# Side-chain swaps in a minibinder against 1,4-dihydroxy-6-naphthoate synthase

Target, 1,4-dihydroxy-6-naphthoate synthase from Marininema halotolerans: MIYDELYCKLFVDANIDFDQLVNIITKKTNGKKGFFGSITTNCCDMSLMTNDDYNCIKKHTKGKGSFLYFRYFLEIDPVESCAQATYIDEIGKLLQSLDSSGFRAVAACDFEEELPNQGFFL

Starting minibinder, 68 residues: MNKEDYKKGRFLRRLKFYLEQLLEAVDDSDEFVKKIIKAIIELVKEELEYYKDFDENDPAIRRKAERQ

The predicted pose of the binder on its target:
Amino acid sequence: MIYDELYCKLFVDANIDFDQLVNIITKKTNGKKGFFGSITTNCCDMSLMTNDDYNCIKKHTKGKGSFLYFRYFLEIDPVESCAQATYIDEIGKLLQSLDSSGFRAVAACDFEEELPNQGFFL
Amino acid sequence: MNKEDYKKGRFLRRLKFYLEQLLEAVDDSDEFVKKIIKAIIELVKEELEYYKDFDENDPAIRRKAERQ
């Protein structure tokens, strides 16, 4: 399926600091670090940001939108030369890798149905 | 809010974050440089108000929250 919008906001809850999480994601994706949380892989341009809406209580609430209160998020766009299927596959692998390290992660995007667990790793 | 407004909101949020990181990296003794960075941050924040709630109105994010 061809998607018109490939932007992905990937929320991550991790009780580690920003630079530690950047290093972990860089290693997990075999990426290249740039400035201030920028990470580039073969198919993904990623930017880690602190979430201004972080809430250590609401992130544990069962129900709609608990992930909106996670400590971090990645903003992810495809590298210009990358095939859509490869881009989506890289995001799915990132979600699984974050989950294997014990981090909760939720991907909000138009292609969530192509992702493992529809992008929910709670 | 249209697709271009979401992109502008994301850009402005990213720019603000980069400026905040830069402000933390500047030596405390460089007060003049810090004042300039802070002034730019305030300008970005003012423009970002134009795109207030852009995440809350993003259909992909709203669908994700409703599906949880």

The site has two main patches. Binder helix 1 lies across the target's Phe18, Phe36 and Met49, a nonpolar surface bordered by acidic residues such as Asp52 and Glu75. Helix 3 and the binder's tail meet the target's Phe67, Phe120 and the stretch from Val106 to Glu112.

Every structure here, like every gain or loss described, is a computational estimate and has not been measured. Each design is built on and compared with the reference, the best design so far, which is initially the starting sequence.

## The contact faces of helices 1 and 3

What does the swap R14L do in helix 1?

Prediction: The design scores far below the reference. Binder Arg14 rests against target Ser47 and Met49, whereas leucine keeps only Met49, and neighboring binder Arg13 loses its packing with target Met49 and Phe73. With target Glu75 nearby, a positive side chain probably suits this position better than a purely nonpolar one.

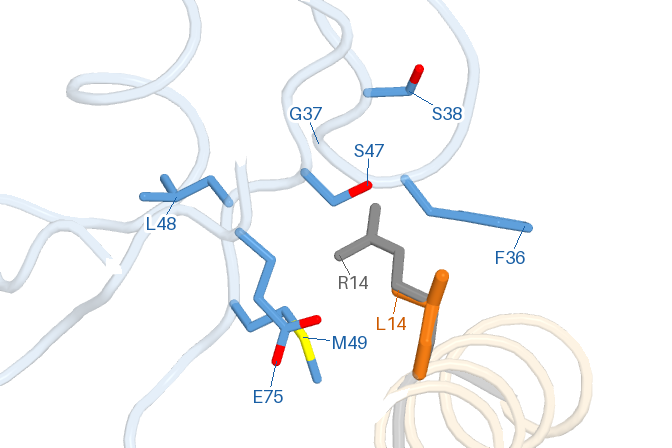
R14L beside target Ser47, Met49 and Glu75, with the old side chain in gray, the new one in orange and target residues in blue. The close-ups each come from a single predicted structure, whose polar contacts are dashed; only those that persist from model to model count as bonds in the text.

How does A60Y, in helix 3, fare?

Prediction: It is computed to be unfavorable. The binder's small Ala60 sits against target Cys109, while tyrosine lies against target Asp110 instead. Binder Asp55 also ends up near the like-charged target Asp53. The ring may be too large for the spot that alanine occupies.

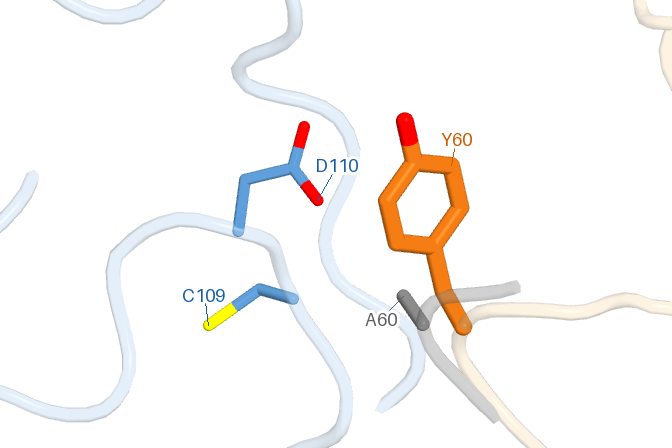
A60Y with target Cys109 and Asp110.

What follows from F17L+Q21A in helix 1?

Prediction: This design is predicted to bind much more weakly. Binder Phe17 nestles against target Phe18, Met49 and Thr50, and leucine trades them all for Phe36. Binder Ala21 still touches target Phe36, as glutamine does, but the salt bridge from binder Lys16 to target Asp52 disappears. Losing the ring is a plausible cause, though the paired swaps cannot be separated.

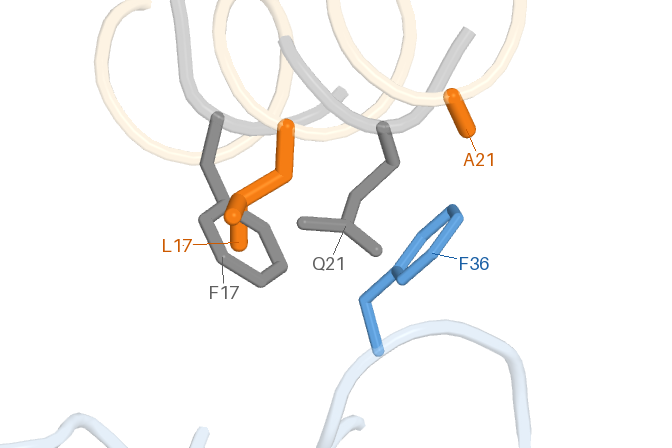
F17L+Q21A near target Phe36, with the old binder laid onto the new pose.

Does I61F, in helix 3, help or hurt?

Prediction: It is expected to hurt considerably. Binder Ile61 only grazes target Lys9, Phe67, Leu68 and Ala108. Phenylalanine presses more firmly on Lys9 and Ala108, but binder Arg13 loses target Met49, Phe73 and its salt bridge to Glu75. Extra bulk here may disturb how helix 1 sits.

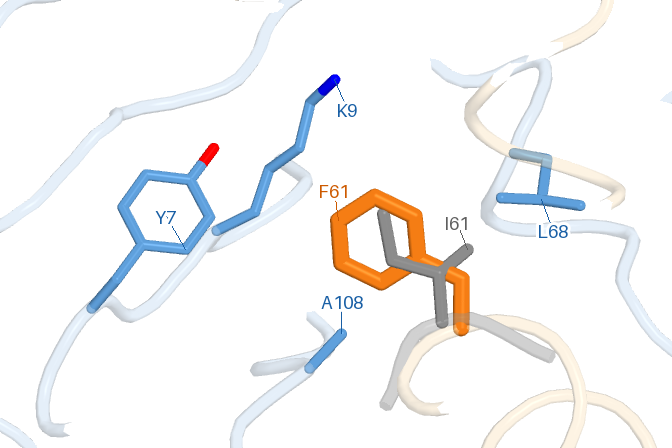
I61F among target Tyr7, Lys9, Leu68 and Ala108.

What happens with F17M+R67S, which alters both helices?

Prediction: The pair underperforms in silico. Methionine at binder position 17 keeps target Phe18 and Met49 but misses Thr50. In the reference, binder Arg67 forms a salt bridge with target Glu112, hydrogen-bonds to Gln118 and leans on Phe120, while the short serine merely brushes Phe120. Either swap could contribute to the decline.

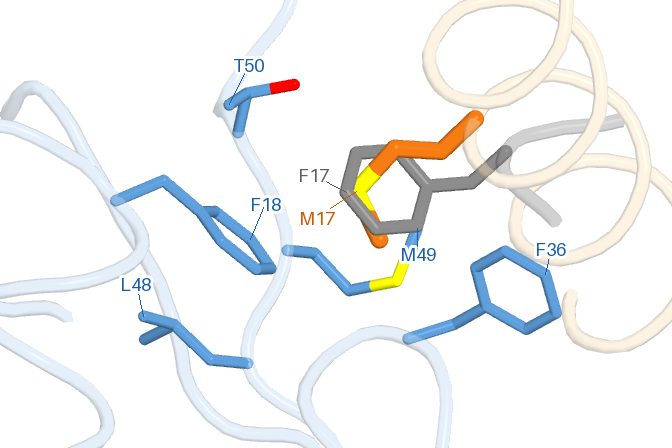
F17M with target Phe18, Met49 and Thr50.

How does I61K, which adds a charge to helix 3, compare?

Prediction: It scores far below the reference. Lysine gives up the light contacts of binder Ile61 without finding a stable partner, and the binder shifts. New salt bridges join binder Arg10 to target Asp77 and binder Asp58 to target Lys9, while binder Arg13 leaves target Met49 and Phe73. Repulsion between the new lysine and target Lys9 may drive the move.

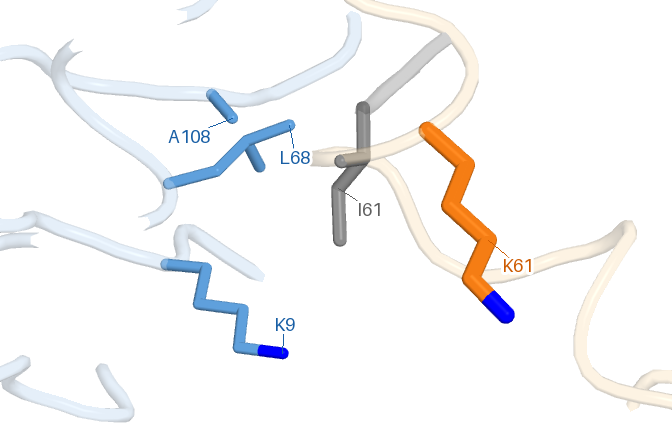
I61K near target Lys9, Leu68 and Ala108.

## The tail and the aromatic patch

What is the effect of Q68A at the binder's C-terminus?

Prediction: Weaker binding is expected. Binder Gln68 hydrogen-bonds to the backbone of target Gly65 and Ser66 and to the Ser66 side chain, while fitting against Gly63, Phe67, Phe120 and Leu122. Alanine makes only glancing contacts, which suggests that glutamine's reach and polar tip matter.

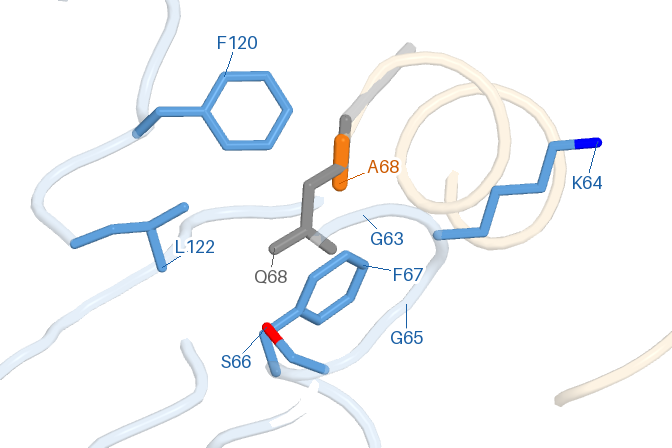
Q68A beside target Gly65, Ser66, Phe67 and Phe120.

Where does R14Q+Q68L stand?

Prediction: It is computed to be strongly unfavorable. The binder cannot be placed reliably, so there are no new contacts to explain the result. Chemically, the swaps remove the charge of binder Arg14, beside target Ser47 and Met49, and the amide of binder Gln68, beside target Gly65 and Ser66.

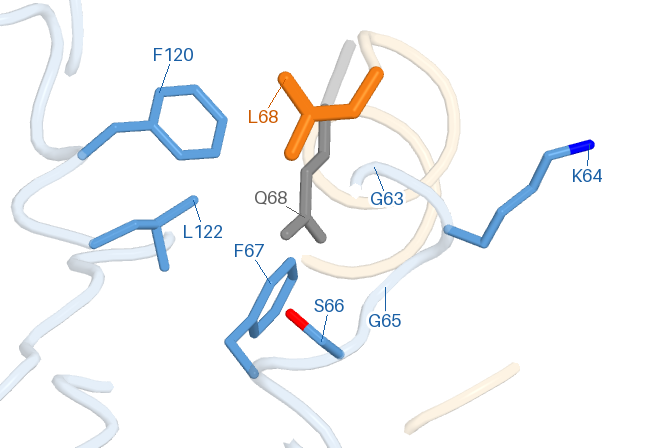
Q68L with target Gly65, Ser66, Phe67 and Phe120.

What does F17Y, an added hydroxyl in helix 1, bring?

Prediction: The design underperforms by a wide margin in silico. Tyrosine retains target Phe18 and Met49 but loses Thr50. Binder Lys16 parts from target Asp52, and binder Arg14 exchanges target Met49 for a salt bridge to Asp77. This spot seems to fit an unsubstituted phenyl ring closely.

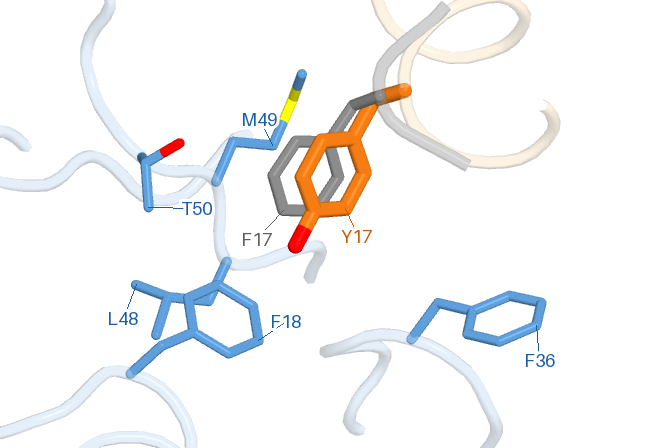
F17Y against target Phe18, Met49 and Thr50.

How does Y18K, one position along, fare?

Prediction: It is predicted to bind more tightly and becomes the reference. Binder Tyr18 simply lies against target Phe36. Lysine preserves that contact and adds hydrogen bonds to target Ser38 and the backbone of Phe35 and Phe36. Binder Arg14 meanwhile moves from target Met49 to a salt bridge with Asp77. The likely advantage is a flexible chain whose amino group reaches oxygens that tyrosine leaves unused.

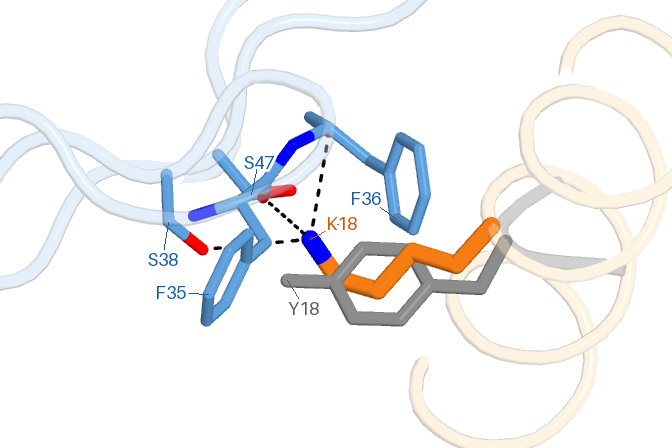
Y18K with target Phe35, Phe36, Ser38 and Ser47.

## Around target Phe36 and Phe67

What comes of R10K+K18Y in helix 1?

Prediction: The design scores far below the Lys18 reference. Binder Lys10 keeps arginine's contact with target Tyr7, touches Glu75 and pairs with Asp77, while binder Arg14 loses its own bridge to Asp77. Restoring tyrosine at binder position 18 removes the hydrogen bonds around target Phe36. That reversal probably explains part of the drop, but the share due to R10K is unknown.

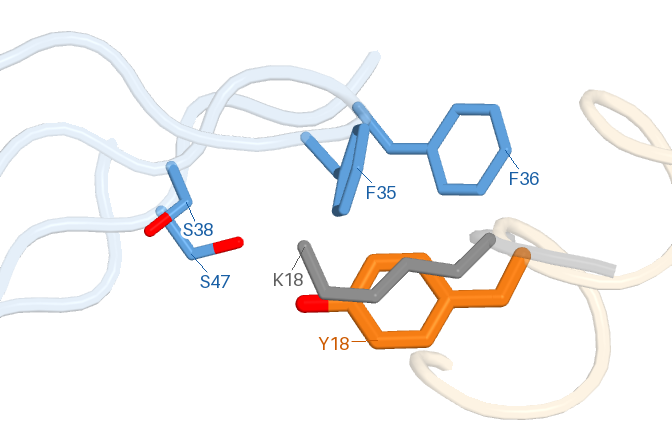
K18Y with target Phe35, Phe36, Ser38 and Ser47.

Is A65L, in helix 3, favorable or unfavorable?

Prediction: It is computed to be unfavorable. Leucine keeps alanine's contact with target Phe67 and adds target Lys64. Across the interface, however, binder Arg13 loses target Phe73 and Glu75, and binder Lys18 trades its hydrogen bond to target Phe35 for one to Ser47. The larger side chain may nudge the whole binder.

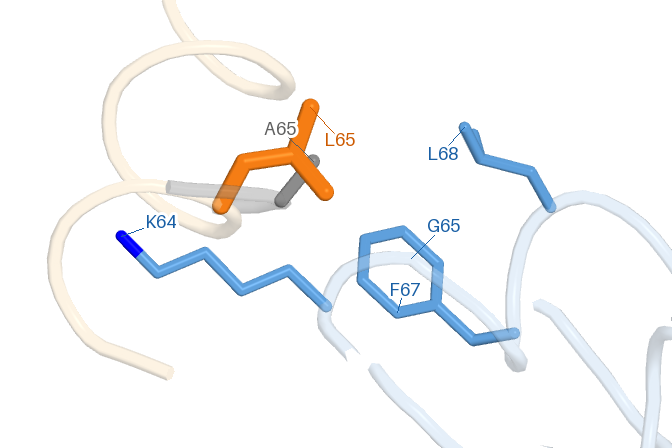
A65L beside target Lys64 and Phe67.

What does K18M+I61D do?

Prediction: Much weaker binding is expected. Binder Met18 still touches target Phe36 but cannot donate lysine's hydrogen bonds. Binder Asp61 sits more firmly than isoleucine, against target Lys9, Phe11 and Leu68, and forms a salt bridge with Lys9. Binder Asp55 loses its own bridge to that lysine, so the new one may be only an exchange. Neither swap is tested alone.

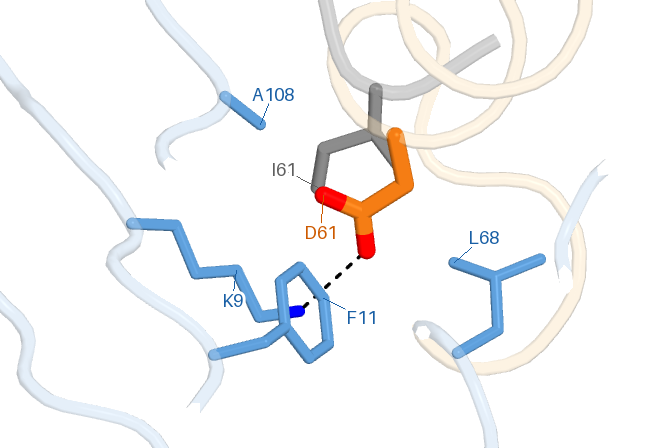
I61D among target Lys9, Phe11, Leu68 and Ala108.

How does R63I+Q68D, in helix 3 and the tail, compare?

Prediction: It underperforms the reference in silico. Binder Arg63 pairs with target Asp110, whereas isoleucine makes no lasting contact. Binder Asp68 preserves glutamine's hydrogen bonds to target Gly65 and Ser66 but no longer reaches Phe120 or Leu122. The missing salt bridge, the reduced packing or both could be responsible.

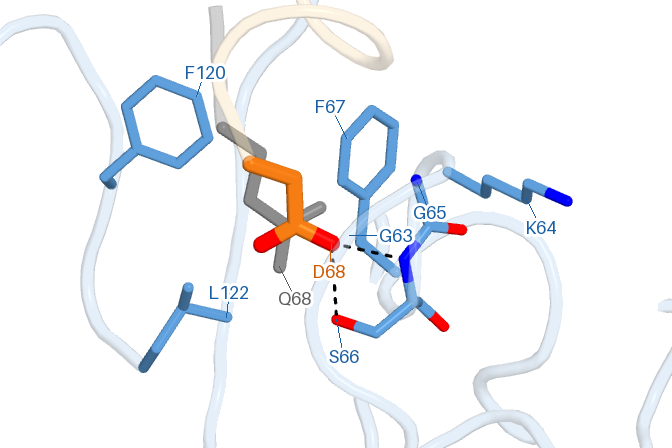
Q68D with target Gly65, Ser66, Phe120 and Leu122.

## The acidic border and the surface by target Lys9

What is the result of R13N+R14K in helix 1?

Prediction: This design outperforms the reference in silico and replaces it, with Lys18 carried along. Binder Arg13 contacts target Met49, Phe73 and Glu75 but lies close to the like-charged Lys9, whereas asparagine only skims Met49, Asp52 and Phe73. Binder Lys14 keeps arginine's bridge to target Glu75, drops Asp77 and gains Met49.

Elsewhere, binder Lys7 pairs with target Glu5, and binder Lys18 gains a hydrogen bond to target Ser47 while losing its bond to Phe35 and its packing against Phe36. Relief of charge repulsion and a better fit at position 14 are both plausible, so neither swap gets sole credit.

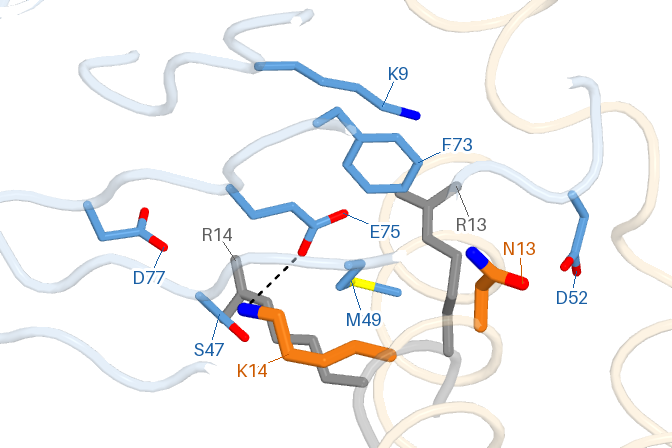
R13N+R14K near target Lys9, Met49, Phe73, Glu75 and Asp77.

Does I61V+Q68N, which shortens two side chains, help or hurt?

Prediction: It is expected to hurt. Binder Val61, like isoleucine, only lightly touches the surface around target Lys9 and Ala108. Binder Asn68 keeps target Phe120 and makes a backbone-to-backbone hydrogen bond with target Lys64, but loses glutamine's bonds to Gly65 and Ser66 and its packing with Phe67 and Leu122. The tail changes more visibly, though valine may also contribute.

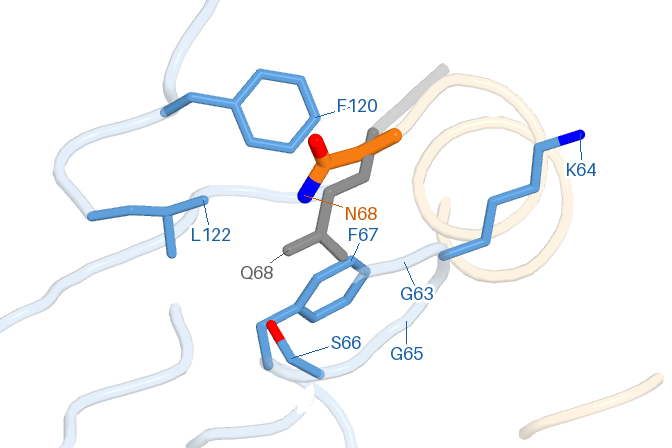
Q68N beside target Lys64, Gly65, Ser66 and Phe120.

How does the conservative pair K7R+I61V fare?

Prediction: It scores below the reference. In helix 1, binder Arg7 forms the same salt bridge to target Glu5 as lysine. In helix 3, binder Val61 now settles against target Lys9, Phe11 and Ala108, where isoleucine's contacts are faint. These contacts do not explain the decline.

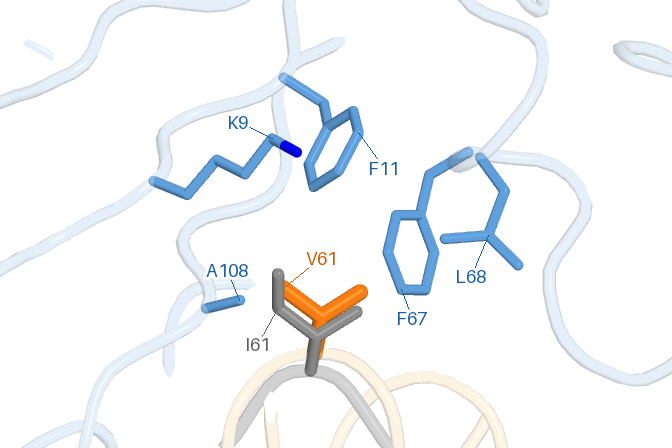
I61V among target Lys9, Phe11, Phe67, Leu68 and Ala108.

## The whole interface

The best design overall carries R13N+R14K+Y18K. It scores far above the starting design, and its interface is modelled with confidence.

Its sequence: MNKEDYKKGRFLNKLKFKLEQLLEAVDDSDEFVKKIIKAIIELVKEELEYYKDFDENDPAIRRKAERQ

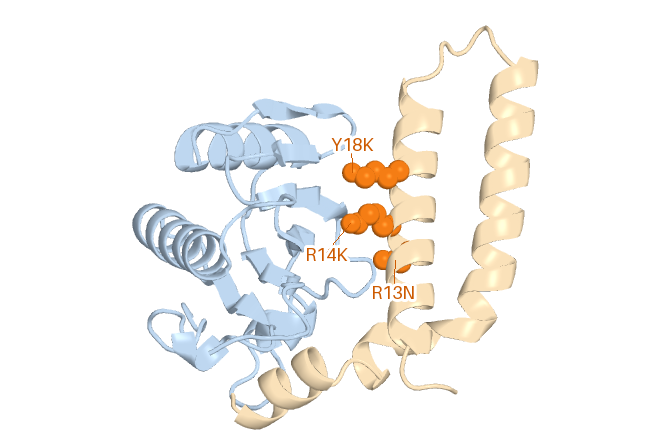
The final complex, with the target in pale blue, the binder in pale orange and the side chains changed by R13N+R14K+Y18K as orange spheres.

In binder helix 1, the predictions favor phenylalanine at position 17, against target Phe18, Met49 and Thr50, and lysine at 18, donating hydrogen bonds near target Phe36 and Ser47. They also favor a positive side chain at 14, by target Glu75, with the best result coming from lysine there alongside a neutral asparagine at 13.

In helix 3 and the tail, they favor alanine at 60 and 65, isoleucine at 61, and glutamine at 68, which combines hydrogen bonding with packing. The best design also keeps binder Arg63 and Arg67 opposite target Asp110, Glu112 and Glu113, though these arginines are replaced only in paired swaps. Binder Lys64, never varied, lies against target Phe67, Phe120 and Val106 to Ala108 and pairs with Glu112.

The predictions argue against adding bulk at binder positions 60, 61 or 65, putting a charge at 61, removing the charge at 14, and replacing Phe17 or Gln68.